# A minibinder for a Mesorhizobium STAS/SEC14 domain-containing protein

Target sequence: MAVFLQRNGALVSLLAEAPADPADGERYVEALGRLSLEQEPFVLLVDIGIEIALSDAQRKAQNLWYKAQREQLEKACRACALVRSAADDNMQRVWQSLFGFPVLVTRSRAEADAFLSGYAPKDYAK

Starting binder sequence: SERDRTIERGLDQLFDIVNDLLDLKEEFKRSGPGERPDFRRRADVLRRRLERLWDEMVRRKGNVEVKDIMNFYYENFAKPVFDDINS

Predicted complex (target, then binder):
């Protein structure tokens, strides 16, 4: 199984499912690129149920993506929830400091879903 | 605000340094023994850039967010590279 990015209405989800795959790091970086193409308002779920081992080159690619795409992401993304088994207060502070929209880092998928529902774009044309 | 823009520029510089360190690590992996002193010197240049950024962003006061971010990236990215090259 693989890392994948999907959109359902205003919810964009970056998901990773077991079993781990050697190509998961490459798929993750590719998914970040596709996320940058989302221009309509959304909320972002990142639910990575496995640890993705990124190579040094892939970590560099992620850092370059952040530098190049942070401002564009902040224009369309209303909130982000990251579901991580290792979630703690330090991780929460770091991730929140990197972005101008509300960010939640949590161990609970239910908490992430509730958080995002409060920020999901509504009837936009009105 | 001027403070928010200063913080953003500081983070951009941090990521430049981290990316340069990752590049140096990849080159180091392909290097031979005679090249080790050069890699140590290049690592020292990057370490001093990081120290200057810390002095500017953290010691110039009031940026707990940048401090937390810099500590995170130091521990997870920079320190391992410095340790590998200096070992």
């Amino acid at each position: 199984m693989a890392v994948f990015l999907q959109r359902n209405g205003a919810l964009v989800s970056l998901l990773a499912e077991a079993p781990a795959d050697p190509a998961d790091g490459e798929r993750y970086v590719e998914a970040l690129g596709r996320l940058s193409l989302e221009q309509e308002p959304f909320v972002l779920l990142v639910d990575i149920g496995i640890e993705i081992a990124l190579s040094d080159a892939q970590r560099k690619a992620q850092n370059l993506w952040y530098k190049a795409q942070r401002e564009q992401l902040e224009k369309a993304c209303r909130a982000c929830a990251l579901v991580r088994s290792a979630a703690d207060d330090n991780m929460q502070r770091v991730w929140q400091s990197l972005f101008g929209f509300p960010v939640l880092v949590t161990r609970s998928r239910a908490e992430a879903d509730a958080f995002l529902s409060g920020y999901a774009p509504k009837d936009y044309a009105k | 605000s001027e403070r928010d823009r200063t913080i953003e520029r500081g983070l951009d510089q941090l990521f430049d340094i981290v990316n340069d360190l990752l590049d140096l690590k990849e080159e180091f992996k392909r290097s031979g023994p005679g090249e080790r002193p050069d890699f140590r010197r290049r690592a020292d240049v990057l370490r001093r850039r990081l120290e200057r950024l810390w002095d500017e962003m953290v010691r110039r006061k009031g940026n707990v967010e940048v401090k937390d971010i810099m500590n995170f990236y130091y521990e997870n990215f920079a320190k391992p590279v410095f340790d590998d090259i200096n070992s």

All structures and binding outcomes here are computed predictions, not measurements.

## Helices 1 and 3 against the target's helices

On the binder, Phe15 rests against target Tyr66 and Lys67, Asp23 pairs with target Lys60, Glu26 lies near target Asp56, and Phe77 contacts target Arg59. Is Phe15Tyr/Asp23Phe/Glu26Ala/Phe77Val a tighter or looser binder than the start?

Result: Far looser, by prediction, with no reliable placement on the target. Losing the Lys60 salt bridge may contribute, but no single swap can be blamed. The start remains the parent sequence.

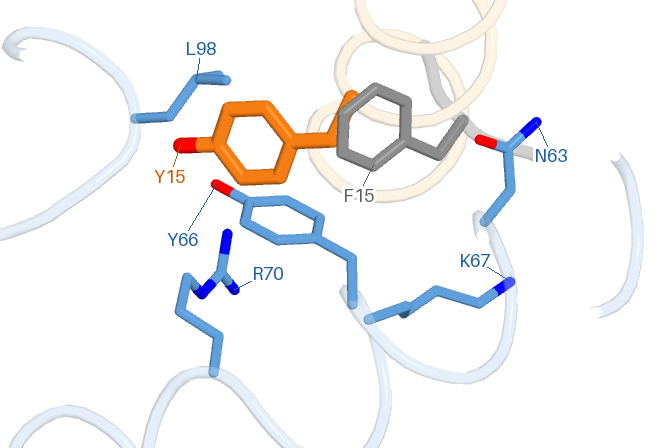
Phe15Tyr, with the old side chain gray, the new one orange, and target residues including Tyr66 and Lys67 blue. Throughout, dashed lines are the polar contacts of just the one model drawn; a bond that most other predictions lack is treated as absent in the text.

Binder Leu11 and Asp12 graze target Tyr66 and Lys67 respectively, Lys25 pairs with target Asp56, and Glu65 meets target Ser97. How does binding shift, if at all, with Leu11Gly/Asp12Thr/Lys25Met/Glu65Asp?

Result: Predicted binding shifts sharply downward, and the variant is dropped. Its bound arrangement is too uncertain to interpret, though glycine may destabilize helix 1 and methionine cannot keep the salt bridge.

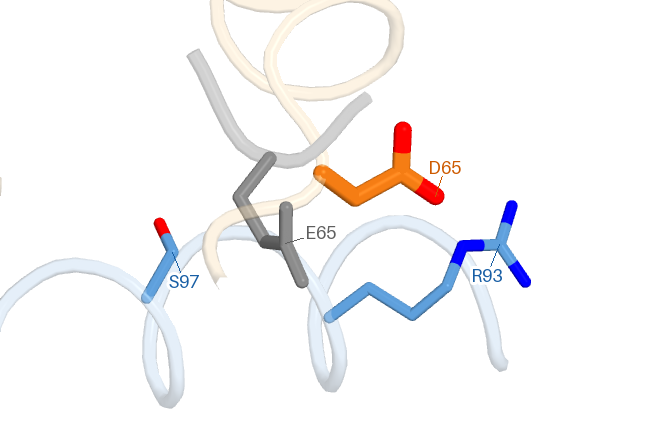
Glu65Asp beside target Arg93 and Ser97.

Binder Asp4, early in helix 1, has no lasting target contact. Does Asp4Arg undermine what the parent sequence does well?

Result: No, it builds on it with a large predicted gain and is carried forward. Arg4 hydrogen-bonds to the backbone of target Ser97 and Leu98 and lies against loop residues Phe99 and Gly100. Its length and hydrogen-bond donors probably reach a site that aspartate cannot. Binder Leu11 also gains contact with target Leu98, and binder Asp12 pairs with target Arg70.

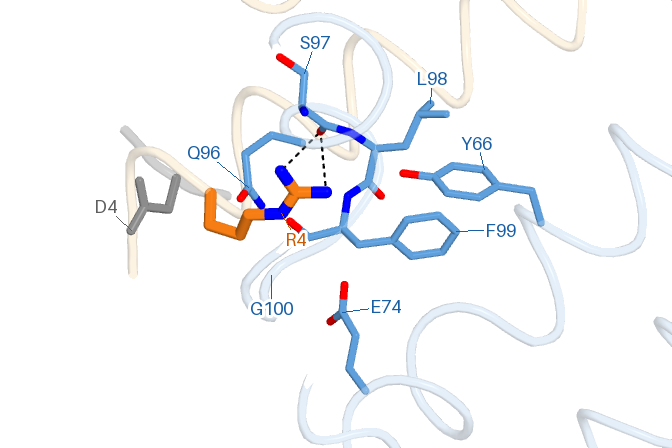
Asp4Arg with target Glu74, Ser97, Leu98, Phe99 and Gly100.

Binder Asp16, in helix 1, forms a salt bridge with target Lys67. Which binds more strongly, Asp16Tyr or the parent sequence?

Result: The parent sequence, by a wide predicted margin, so it stays. Tyr16 still touches Lys67 but cannot balance its charge, the likely cause of the drop. Binder Ile69 also loses contact with target Leu98.

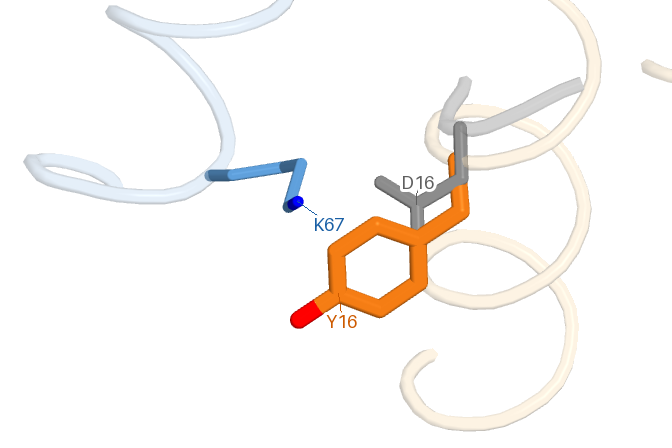
Asp16Tyr beside target Lys67.

## Around target Asn63

Binder Phe77, in helix 3, leans on target Arg59. Does Phe77Gln make the binder bind better?

Result: Yes, predicted binding goes up, and the swap is kept. Gln77 retains the Arg59 contact and adds a hydrogen bond to target Asn63, suggesting that an amide suits this polar patch better than a ring. Elsewhere, binder Asp23 settles against target Lys60.

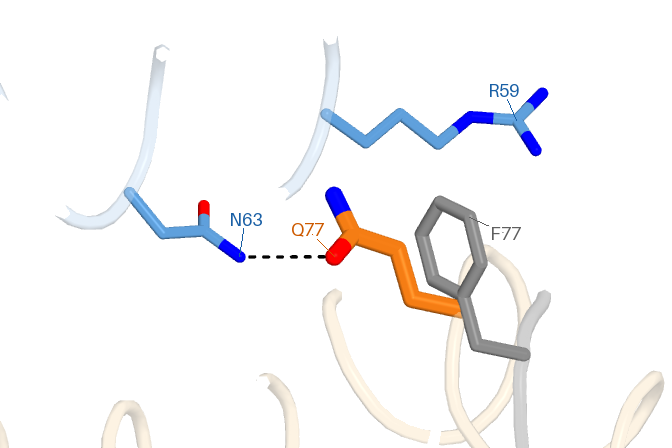
Phe77Gln with target Arg59 and Asn63.

Binder Phe15, in helix 1, now contacts target Asn63, Tyr66 and Lys67. Is Phe15Leu tighter or looser than the parent sequence?

Result: Tighter, as modelled, and it becomes the parent sequence. Leu15 contacts Asn63 and Tyr66, while binder Arg4 gains a salt bridge with target Glu74. The smaller hydrophobic side chain may let the helix seat better.

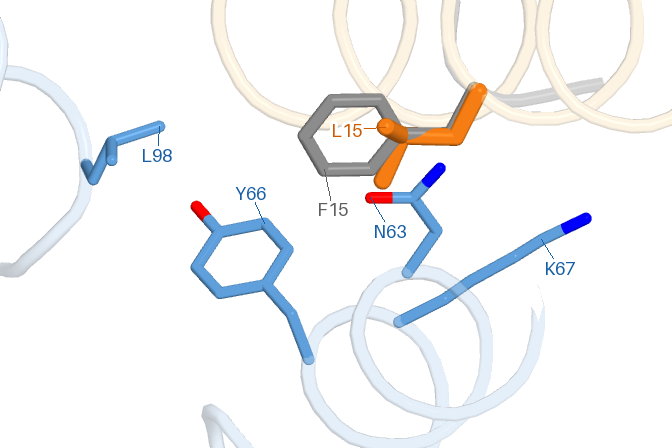
Phe15Leu among target Asn63, Tyr66, Lys67 and Leu98.

## Around target Arg70 and Ser97

Binder Glu8 pairs with target Arg70 but lies near the target's acidic Glu71 and Glu74. Binder Tyr73 brushes target Asn63 and Leu98, while Gln13 and Ser87 have no regular partner. How does binding shift with Glu8Arg/Gln13Glu/Tyr73Phe/Ser87Gln?

Result: Predicted binding hardly shifts, and the parent sequence stays. Arg8 pairs with Glu74 but sits against the positive Arg70, plausibly trading one repulsion for another. Phe73 keeps the same light contacts, and binder Arg4 loses its hold on target Leu98 and Phe99.

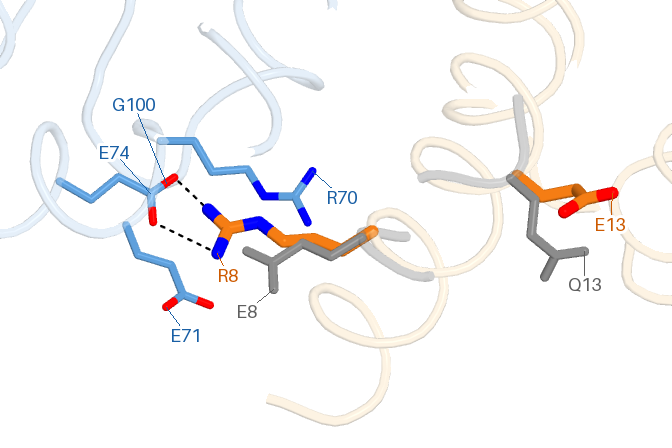
Glu8Arg/Gln13Glu with target Arg70, Glu71 and Glu74.

Binder Glu65, early in helix 3, rests on target Ser97. Does Glu65Pro undermine the parent sequence?

Result: No, it keeps pace in the prediction, though it is not adopted. Pro65 only skims Ser97. That contact probably matters little, and proline is often tolerated near the start of a helix.

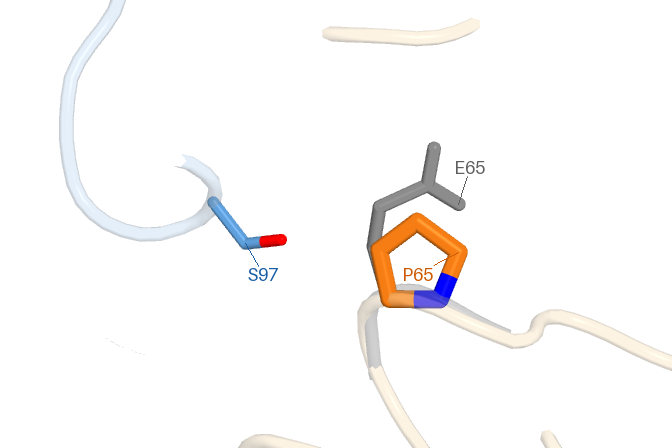
Glu65Pro beside target Ser97.

Binder Arg4 engages target Glu74, Ser97, Leu98 and Phe99. Binder Asp12, Asp23 and Asp68 pair with target Arg70, Lys60 and Arg93 respectively. Which binds more strongly, Arg4Gln/Asp12Tyr/Asp23Asn/Asp68Glu or the parent sequence?

Result: The parent sequence is predicted to be stronger and is retained. Gln4 makes no lasting contact, Tyr12 and Asn23 replace salt bridges with hydrogen bonds, and Glu68 keeps its pairing. Tyr12 also lies against target Tyr66 and Lys67. Losing Arg4 is a likely cost, given its earlier effect, but the swaps are not separated here.

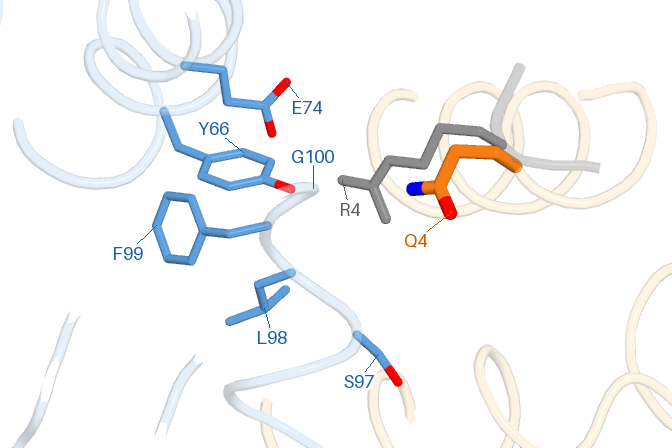
Arg4Gln with target Glu74, Ser97, Leu98 and Phe99.

Binder Glu8 pairs with target Arg70, Leu11 contacts target Tyr66 and Leu98, and Lys25 pairs with target Asp56. The binder's own Arg59, in helix 2, has no steady partner on the target. Does Glu8Leu/Leu11Ala/Lys25His/Arg59Val bind better?

Result: Yes, computed binding goes up, and all four swaps are carried forward. Leu8 lies along Arg70, Ala11 just brushes Leu98, His25 hydrogen-bonds to Asp56, and Val59 stays off the interface. Removing a negative charge near target Glu71 and Glu74 may help, but the gain belongs to the set.

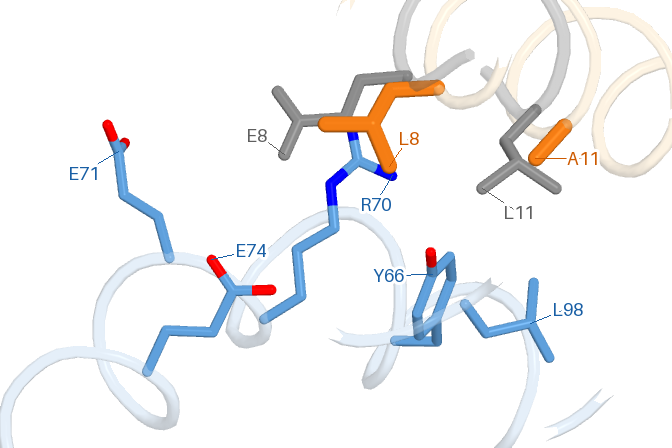
Glu8Leu/Leu11Ala with target Tyr66, Arg70, Glu71, Glu74 and Leu98.

## The target's basic side chains

Binder Asn76, in helix 3, lightly touches target Arg59. Is Asn76Asp tighter or looser than the parent sequence?

Result: Neither; predicted affinity is about equal, and Asn76 stays. Asp76 forms a salt bridge with Arg59, whose benefit may be offset by the cost of shedding water.

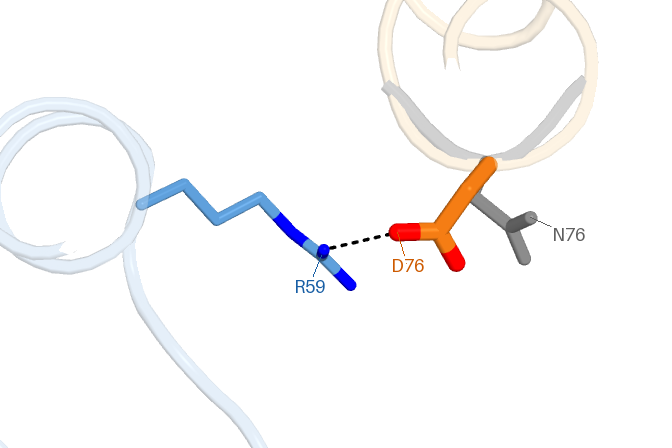
Asn76Asp beside target Arg59.

Binder Asp12, in helix 1, contacts target Lys67 and pairs with target Arg70. How does binding shift, if at all, with Asp12Asn?

Result: It stays about level in the prediction, and Asp12 is retained. Asn12 only grazes target Tyr66 and Lys67, and binder Arg4 now lies near the like-charged Arg70. This salt bridge seems dispensable, although the contacts do not explain why.

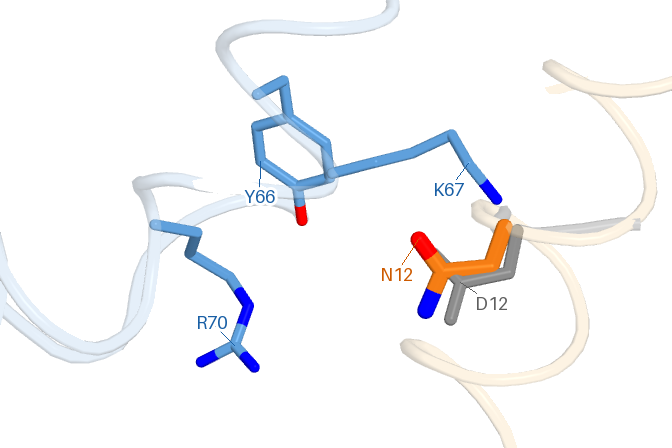
Asp12Asn with target Tyr66, Lys67 and Arg70.

Binder Asp68, in helix 3, pairs with target Arg93, while binder Thr6, Glu35 and Val64 make no lasting target contact. Does Thr6Arg/Glu35Asp/Val64Arg/Asp68Asn undermine the parent sequence?

Result: No, its modelled binding keeps pace, and the parent sequence stays. Asn68 skims target Asn90, Arg93 and Val94, and the other three remain unengaged. The Arg93 salt bridge probably contributes little.

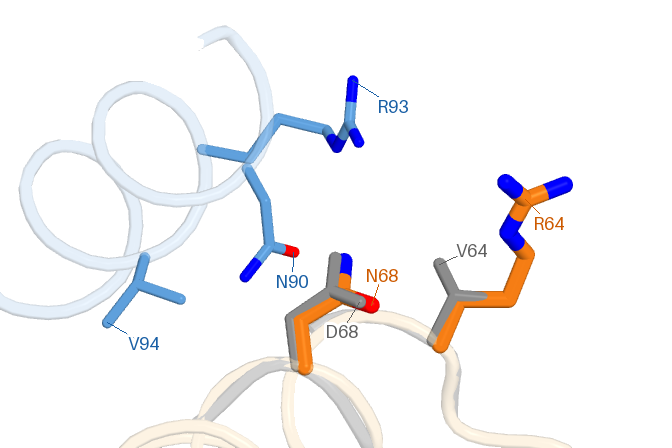
Val64Arg/Asp68Asn with target Asn90, Arg93 and Val94.

## The rim, the outer surface and target Leu98

Binder Glu65 sits against target Ser97. Which binds more strongly, Glu65Asp alone or the parent sequence?

Result: Neither; they look equivalent in the prediction, so Glu65 stays. Asp65 hydrogen-bonds to Ser97, apparently an even trade. This suggests that the earlier steep drop involving Glu65Asp depends on its companion swaps, although the background differs.

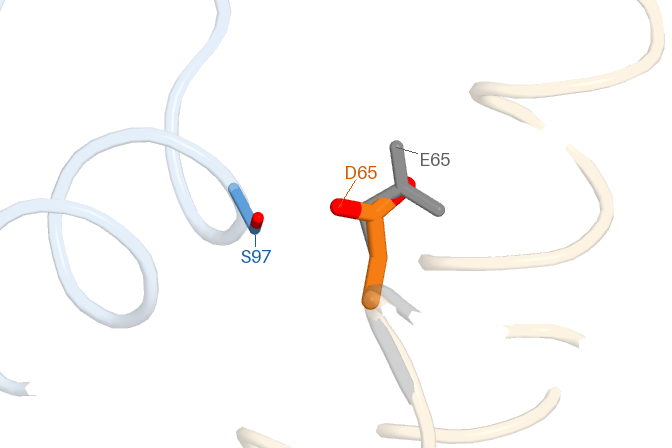
Glu65Asp beside target Ser97.

Binder Met57 and Lys61 in helix 2, and Glu75 and Asp83 in helix 3, have no consistent target partners. Does Met57Tyr/Lys61Leu/Glu75Asp/Asp83Glu improve binding?

Result: No, expected binding stays about the same, and the variant is set aside. None of the new side chains engages the target either, which likely explains the tie.

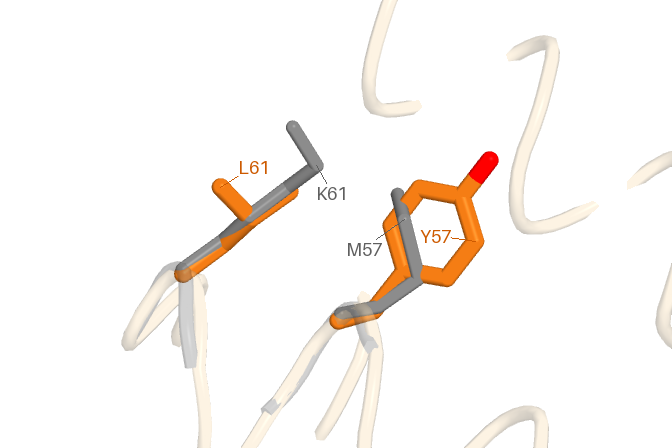
Met57Tyr/Lys61Leu, with no target residue near enough to draw.

Binder Ala11, in helix 1, just reaches target Leu98. Is Ala11Val tighter or looser than the parent sequence?

Result: Neither; computed affinity roughly matches, and Ala11 stays. Val11 nestles against target Tyr66 and Leu98, but extra hydrophobic contact here seems to add little.

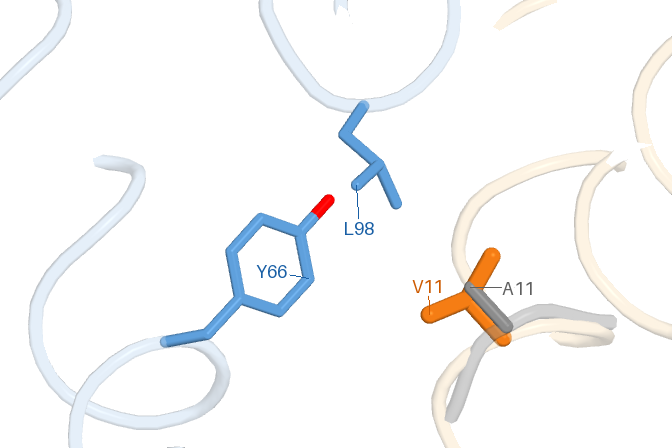
Ala11Val with target Tyr66 and Leu98.

## The interface as a whole

The best design carries Asp4Arg/Glu8Leu/Leu11Ala/Phe15Leu/Lys25His/Arg59Val/Phe77Gln and is predicted to bind far better than the start, with a confidently modelled interface.

Its sequence: SERRRTILRGADQLLDIVNDLLDLHEEFKRSGPGERPDFRRRADVLRRRLERLWDEMVVRKGNVEVKDIMNFYYENQAKPVFDDINS

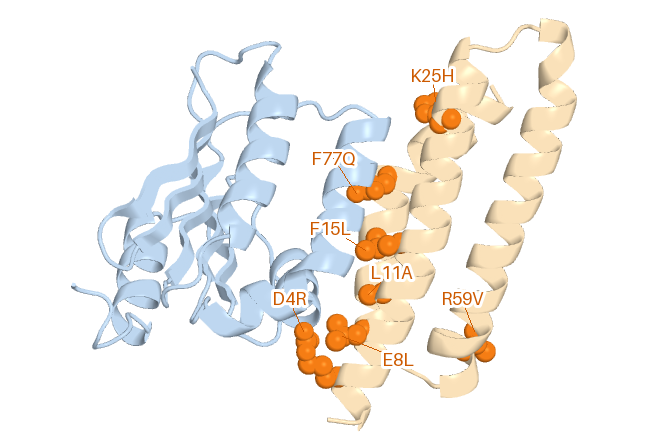
The final complex, with the target pale blue, the binder pale orange, and side chains that differ from the start as orange spheres.

The predictions most clearly favor arginine at binder position 4, reaching target Glu74, Phe99 and the Ser97 backbone, and aspartate at 16, paired with target Lys67. Around target Asn63, they prefer leucine at 15 and a hydrogen-bonding glutamine at 77 to phenylalanine at either site. Binder Leu8, Ala11, His25 and Val59 are supported only as a group.

Binder Asn19, Leu22, Asp23 and Lys29 extend the interface across target Asp56, Arg59, Lys60 and Asn63, while binder Ile69 and Phe72 supply hydrophobic contact with target Leu98 and Val94. None of these is tested alone.

Positions 11, 12, 65, 68 and 76 tolerate some change, so an added contact or salt bridge need not raise predicted affinity. The predictions favor avoiding a short acid at 4, tyrosine at 16, and combined swaps that strip charge from the binder's partners for target Asp56 or Lys60 in exchange for purely hydrophobic side chains.